Mutational analysis of a nanobody designed against a HIT domain-containing protein

The target is a HIT domain-containing protein from an Actinomycetes bacterium.

Target sequence: MLAREGEHVAKGDGFVAIRDINPQADVHLLVLPERHVDTFRDVSAFTPDESSRMLAFIADTARQAGLEDYRVIVNAGAGAGQTVFHLHWHILGWTGGDAPGMVGV

Starting nanobody, numbered sequentially along the chain: QVQLQESGGGLVQAGGSLRLSCAASGTIDGYYVWGWYRQAPGKQREWVAGIFTGSGGSYADFVKGRFTISRDNAKNTVFLQMNSLKPEDTAVYYCNRPLIARSGRPAPWGKGTQVTVSS

A model of the two together, with the target as the first chain:
Amino acid sequence: MLAREGEHVAKGDGFVAIRDINPQADVHLLVLPERHVDTFRDVSAFTPDESSRMLAFIADTARQAGLEDYRVIVNAGAGAGQTVFHLHWHILGWTGGDAPGMVGV
Amino acid sequence: QVQLQESGGGLVQAGGSLRLSCAASGTIDGYYVWGWYRQAPGKQREWVAGIFTGSGGSYADFVKGRFTISRDNAKNTVFLQMNSLKPEDTAVYYCNRPLIARSGRPAPWGKGTQVTVSS
């Protein structure tokens, strides 16, 4: 076996969810479109249907992970902390208490 | 640390075909998205195609079904089959494989492989 790849937590309707290997919460997932879009600034490239399915997939992913309360974050651009230019959303959940005020994503 | 090596470029007449390869070495840990990109002189680098584990592939509009991305997991290699090449496809082609994670690494660009399409 030459190499290992990470695994999907969920996949459907043109989107995937994975676990962040550098988690900043008790549950830290990433949702990303299979289509390449660099940043949140570029979401106008999606049709209204694609945009609706993206938001639904994010919410469904959180629900399937057992999260009732959670935070959703997207960084748009390098100045906001985006380091990988394929649109991805952070889903963050805390099982042992309230969410902190700030997280480093 | 993963190293990426592009190959398969060359000179071809319009209407012709080329197959590019990108081989990765080293341990793959985490979730990566393979992508092909190109840069013509005086232009910005642009995404051409990408592939996720278990999916078909996605493409920029300007390739219009002429290009096909594929992968061989046993060889840790991704390919770009380029058919019906046009002079506008002339560029240096790069592969890239960024790690998708918080503070994920931007992938360093390699030397690329030159594709030249003559009319």

All structures and effects on binding described here are computed, and none has been measured.

The first mutant carries Y31W in CDR1 of the nanobody and ranks lower than the starting design. Y31 lies against target G6, H8 and I18 and forms a hydrogen bond with H8. With tryptophan, the complex cannot be modelled reliably. The larger indole, which lacks the hydroxyl, may be a poor match for this site.

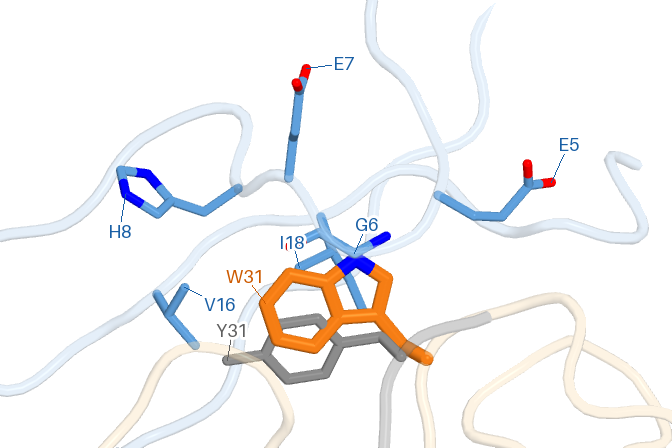
Y31W near target G6, H8 and I18, with the old side chain in gray, the new one in orange and target residues in blue. The close-ups each come from a single predicted structure, whose polar contacts are dashed; the discussion ignores those that don't recur across predictions.

Combining G30H in CDR1 with R102Y in CDR3 gives a mutant that is inferior by the score. The backbone of G30 hydrogen-bonds to that of target G6, while R102 bonds to target D20, N22 and G104 and rests against Q24, H28 and V105. The mutant's placement is uncertain, and either ring could be responsible.

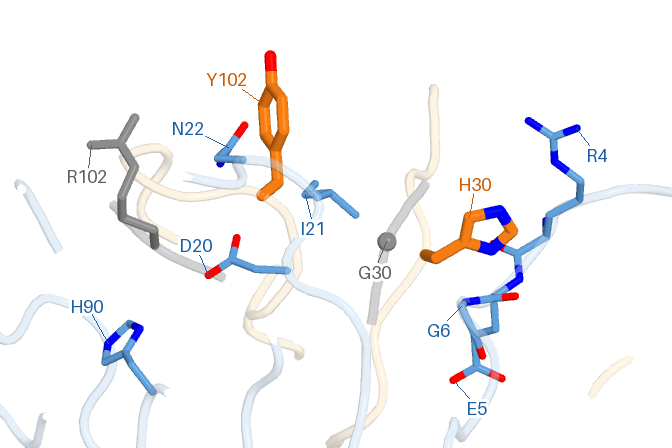
G30H and R102Y overlaid on the earlier pose, with target G6, D20 and N22.

With Y31S, predicted affinity decreases. No dependable binding mode emerges, but serine is probably too short to cover target G6, H8 and I18 as tyrosine does. Since both a larger and a smaller residue fare worse, the site appears to suit the particular size and shape of tyrosine.

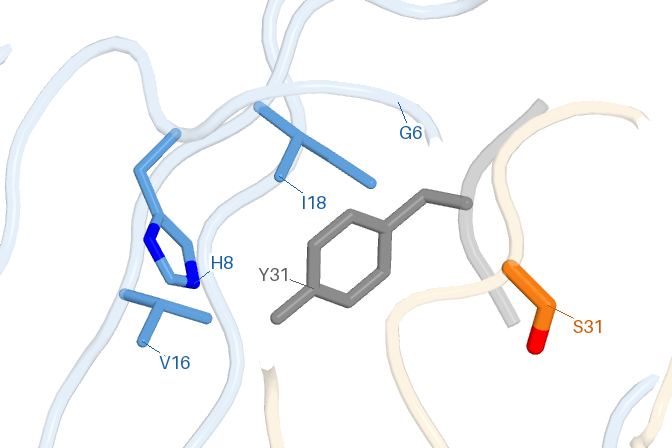
Y31S overlaid on the earlier pose, with target G6, H8, V16 and I18.

The CDR1 mutation I28S also ranks below the starting design. I28 only grazes target A3 and R4, so its contacts do little to explain the result or the mutant's poorly defined pose. The isoleucine may instead help to hold CDR1 in shape.

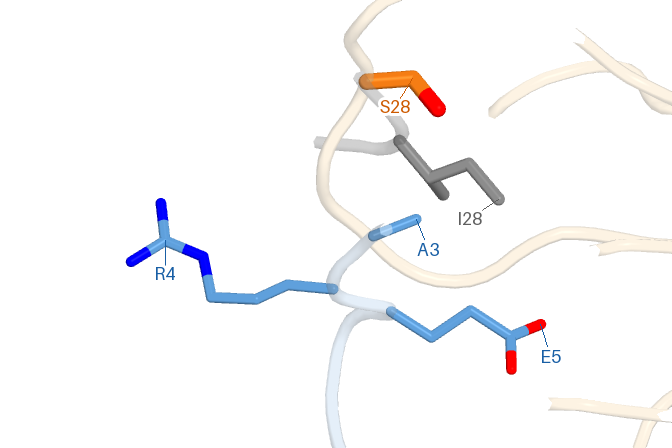
I28S overlaid on the earlier pose, with target A3, R4 and E5.

A mutant pairing G30L with F52S in CDR2 is predicted to bind more weakly. F52 covers target V16, L32, E34 and H86, a partly nonpolar surface that serine could scarcely fill, and leucine adds bulk where G30 meets the target backbone. Both are plausible causes, but the mutant has no reliable pose and the effects cannot be separated.

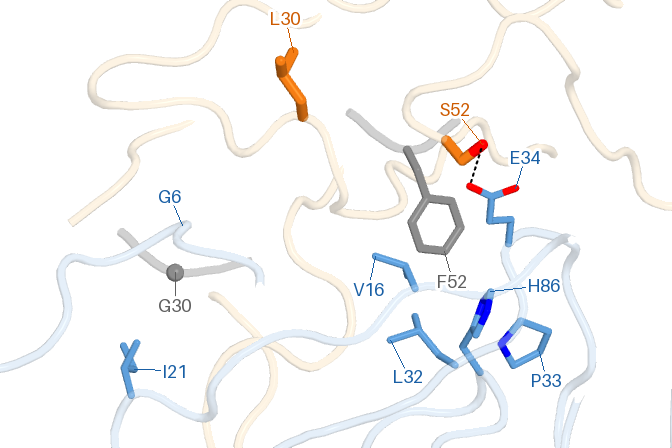
F52S and G30L, with target G6, V16, L32, E34 and H86.

G104S, in CDR3, is superior by the score and becomes the best design so far. Serine retains the backbone hydrogen bond that glycine makes with target T83, and no new contact accounts for the gain. Because serine allows fewer backbone conformations than glycine, it may steady the loop at this point.

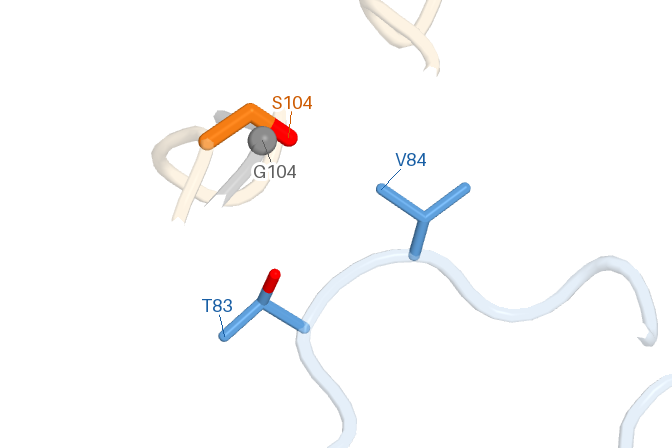
G104S in the nanobody, beside target T83 and V84.

On this new background, W34V at the end of CDR1 causes a large decrease in predicted affinity. W34 makes only marginal contact with target E5, yet the valine mutant cannot be placed on the target with any certainty. The likelier role of the large ring is to support the nanobody's own loops, which a list of interface contacts would not reveal.

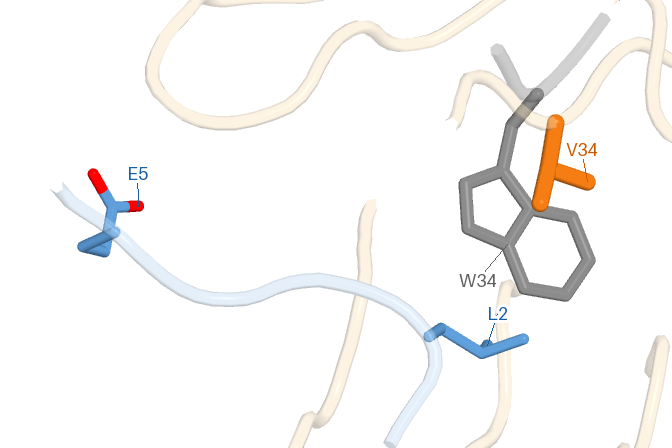
W34V, with target L2 and E5.

The CDR3 mutation L99V leaves the ranking essentially unchanged and is not retained. Leucine sits against target I21, whereas the shorter valine only brushes I21 and V84. Elsewhere, nanobody I28 and N73 gain hydrogen bonds to target R4 and E5, while T53 and S58 lose theirs to E5 and E34. These shifts may roughly cancel.

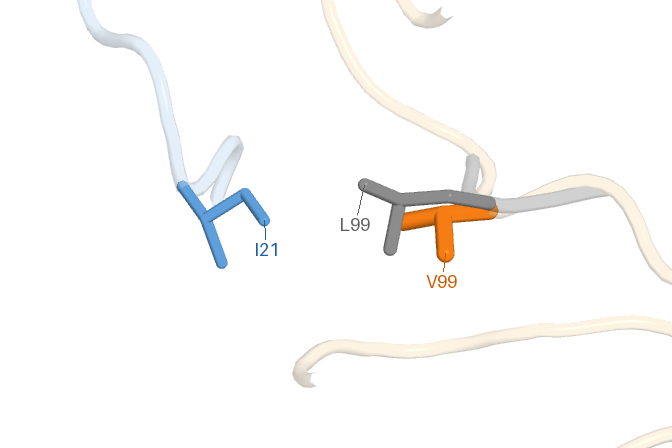
L99V next to target I21.

G30L on its own ranks far lower than the best design so far. Here the glycine backbone hydrogen-bonds to the backbone of target R4 and G6, and with leucine the binding mode becomes uncertain. So close an approach between main chains may leave no room for a bulky side chain, or may require a conformation that favors glycine. This would also fit the earlier double mutants containing G30H or G30L.

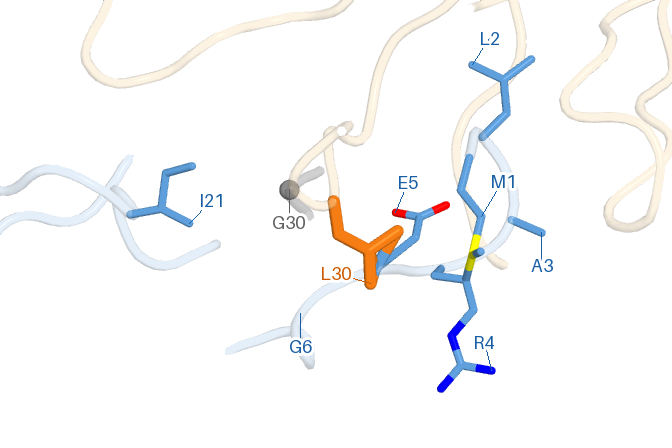
G30L, with target residues M1 to G6 and I21.

With F52L, the nanobody is predicted to bind more tightly, and this mutation joins G104S in the best design so far. Leucine keeps the contacts with target L32, E34 and H86 but no longer reaches V16. Nanobody S58 also loses its hydrogen bond to the E34 backbone, and A101 its contact with I21. As the gain comes with less contact, it may reflect an easier fit for a compact aliphatic side chain than for a rigid ring.

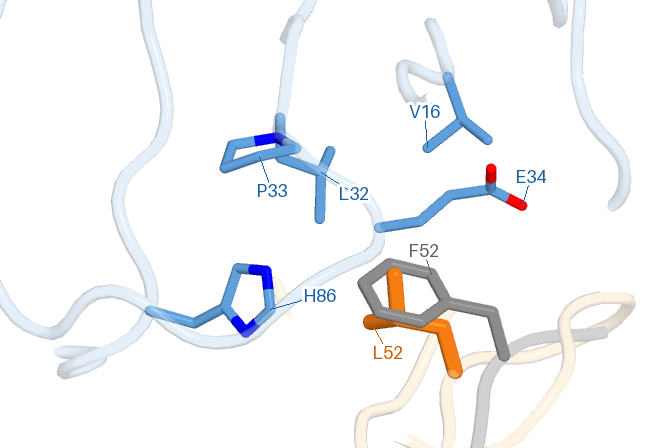
F52L among target V16, L32, E34 and H86.

The next mutant combines G54T in CDR2 with S103T in CDR3 and is inferior by the score. The backbone hydrogen bond from G54 to target K11 disappears, leaving T54 in faint contact with E5, and T103 loses the serine's slight contact with target T83. Despite some new contacts nearby, nanobody T53, S55 and R102 give up hydrogen bonds to target H8, E34 and the N22 backbone, respectively. Branched threonines may distort these loops, although neither mutation can be singled out.

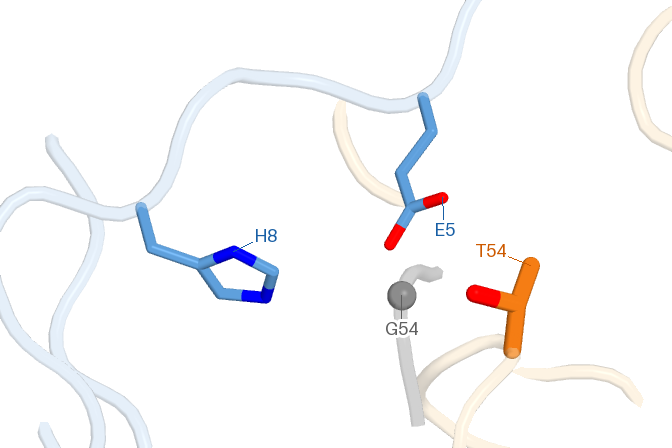
G54T, with target E5 and H8.

Predicted affinity decreases with D29S in CDR1. Aspartate is only loosely associated with target A3 and R4, and serine actually adds a hydrogen bond to the R4 backbone. However, nanobody Y31 and T53 both lose hydrogen bonds to target H8, which may outweigh the new bond and an added contact between Y31 and target V16.

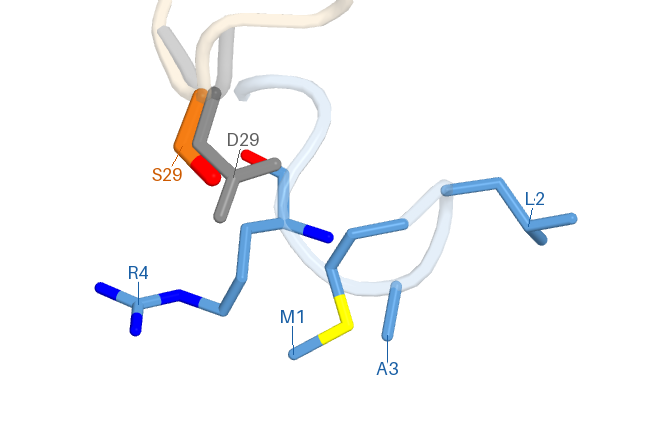
D29S beside target residues M1 to R4.

Together, S58Q in CDR2 and S104I in CDR3 rank lower than the best design so far. Glutamine lies against target E34 and R35, which serine hardly reaches, but isoleucine loses the backbone hydrogen bond to T83 and merely skims N22. Nanobody V33 and I100 gain packing, while L99 loses target I21 and R102 loses contact with H28 and a bond to the N22 backbone. A displaced CDR3 could explain the decline, though the mutations are not tested apart.

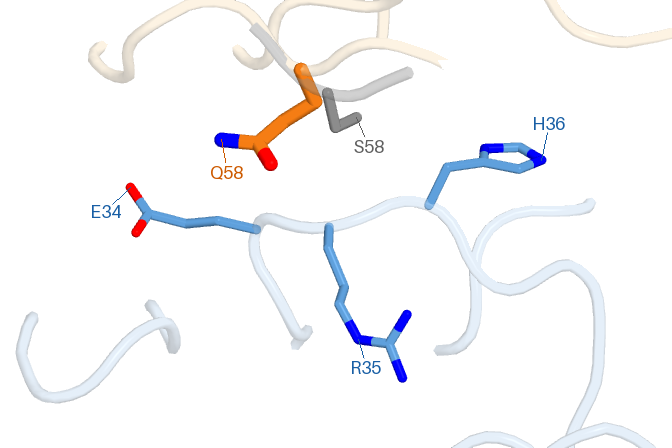
S58Q, with target E34, R35 and H36.

The CDR3 double mutant P98G and R102S is superior by the score, and both mutations are carried forward. G98 keeps little of the proline's contact with target V84. S102 gives up the arginine's reach to target Q24, H28, G104 and V105, but preserves the backbone hydrogen bonds to D20 and N22 and adds a side-chain bond to D20. Nanobody V33 now meets target H86, I100 meets H88, and the S104 side chain bonds to T83, although T53 loses its bond to H8. The smaller residues may let CDR3 settle more closely, but the credit belongs to the pair.

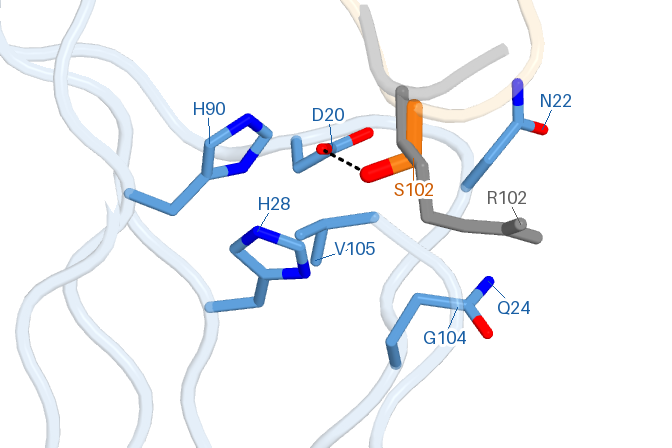
R102S, with target D20, N22, Q24, H28 and V105.

When D29S is made on this background, predicted affinity is about the same, and aspartate stays. A light contact with target A3 is exchanged for one with E5, and framework residue W47 gains a hydrogen bond to target H36. No bond to target H8 is lost this time, which suggests that the earlier penalty depended on the surrounding design.

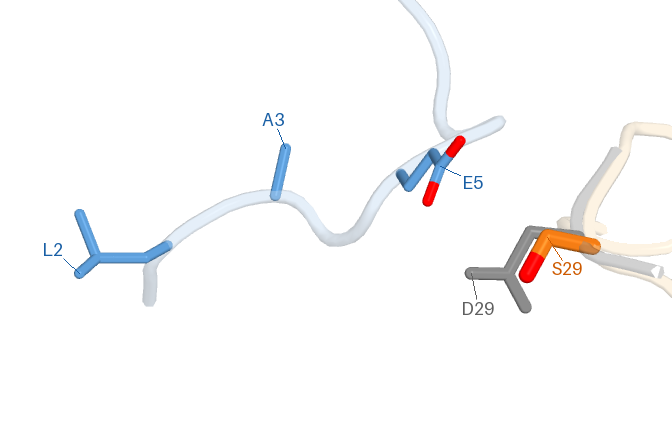
D29S, with target L2, A3 and E5.

The reversion L52F is predicted to bind much more weakly. Phenylalanine regains target V16 and keeps E34 and H86, but loses L32, and nanobody S55 no longer hydrogen-bonds to E34. New packing of nanobody I100 against target L30 and V84 does not compensate. Leucine is thus preferred in both backgrounds, consistent with the ring being an awkward fit.

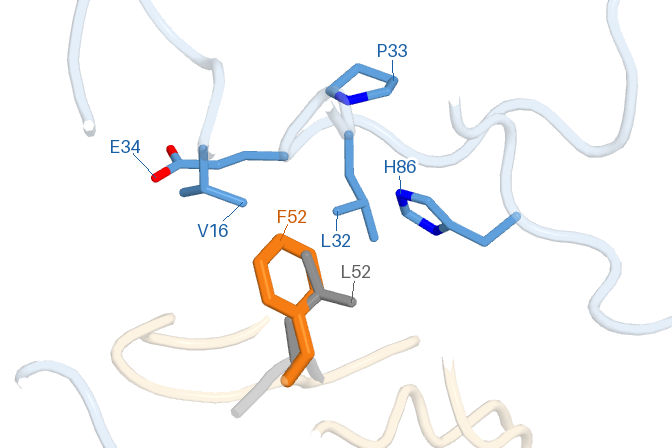
L52F among target V16, L32, E34 and H86.

At the same position, L52H ranks lower than the best design so far. Histidine contacts target E34 and H86 and adds a hydrogen bond to the E34 backbone, but it too loses L32. Nanobody I100 again picks up L30 and V84, and Y31 gains E7. The polar bond appears to be a poor substitute for leucine's hydrophobic contact with L32.

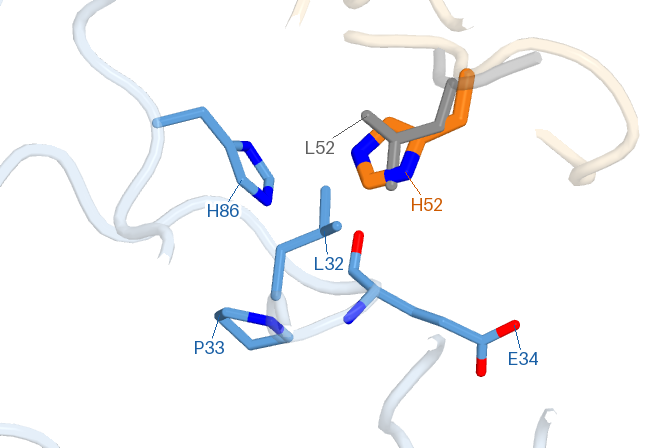
L52H, with target L32, P33, E34 and H86.

The CDR3 mutant S103L is inferior by the score. Serine has only a glancing contact with target G104, whereas leucine lies against Q24, and nanobody S102 gains contact with V105. These additions do not explain the decline. One possibility is that a hydrophobic side chain is poorly suited to a peripheral site beside a polar glutamine.

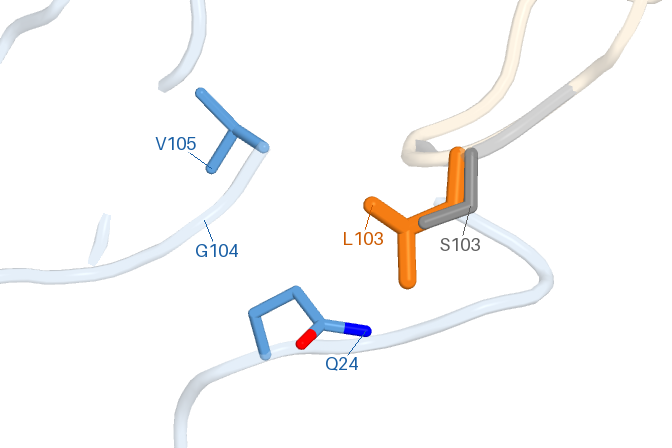
S103L, with target Q24, G104 and V105.

With L99G, predicted affinity decreases sharply. Removing the side chain abolishes the contact with target I21 and leaves only a trace of contact with V84. Nanobody I100 also loses target I18, and the S104 side chain loses its hydrogen bond to T83. Since valine was tolerated earlier, position 99 seems to need some aliphatic bulk, perhaps to organize CDR3 as well as to meet I21, and a glycine next to G98 may leave the loop too flexible.

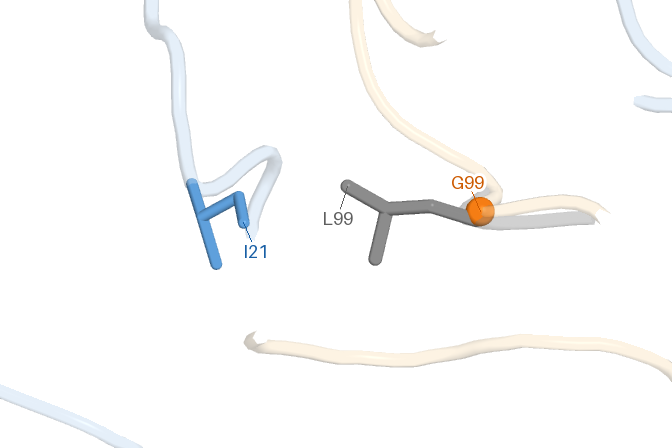
L99G next to target I21.

The best design overall carries F52L, P98G, R102S and G104S. It ranks far higher than the starting design, and its interface is modelled with confidence.

Final sequence: QVQLQESGGGLVQAGGSLRLSCAASGTIDGYYVWGWYRQAPGKQREWVAGILTGSGGSYADFVKGRFTISRDNAKNTVFLQMNSLKPEDTAVYYCNRGLIASSSRPAPWGKGTQVTVSS

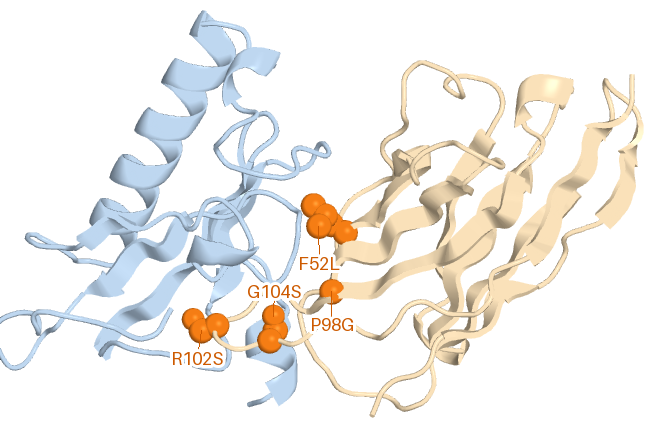
The final complex, with the target in pale blue, the nanobody in pale orange and side chains that differ from the start as orange spheres.

For this target, the predictions favor a binder that meets the nonpolar patches with closely fitting side chains and the loops with short polar ones. Nanobody position 31 suits tyrosine, which covers target G6, H8 and I18 and hydrogen-bonds to H8. Position 52 suits leucine, set against target L32, E34 and H86, with S55 bonding to E34, V33 contacting H86 and W47 lying against H36. In CDR3, aliphatic residues at 99 and 100 engage target I21, I18 and H88. Serines at 102 and 104 hydrogen-bond to target D20, N22 and T83, with P106 also resting on T83, although S102 is supported only in combination with G98.

The predictions also favor keeping G30, I28 and W34, even though the latter two make little contact with the target. They weigh against bulk at position 30, tryptophan or serine at 31, a ring at 52, glycine at 99 and leucine at 103. Added contacts alone are a poor guide here, since several mutants that gain them rank lower, while each retained mutation leaves a small or medium-sized side chain, or none, in place.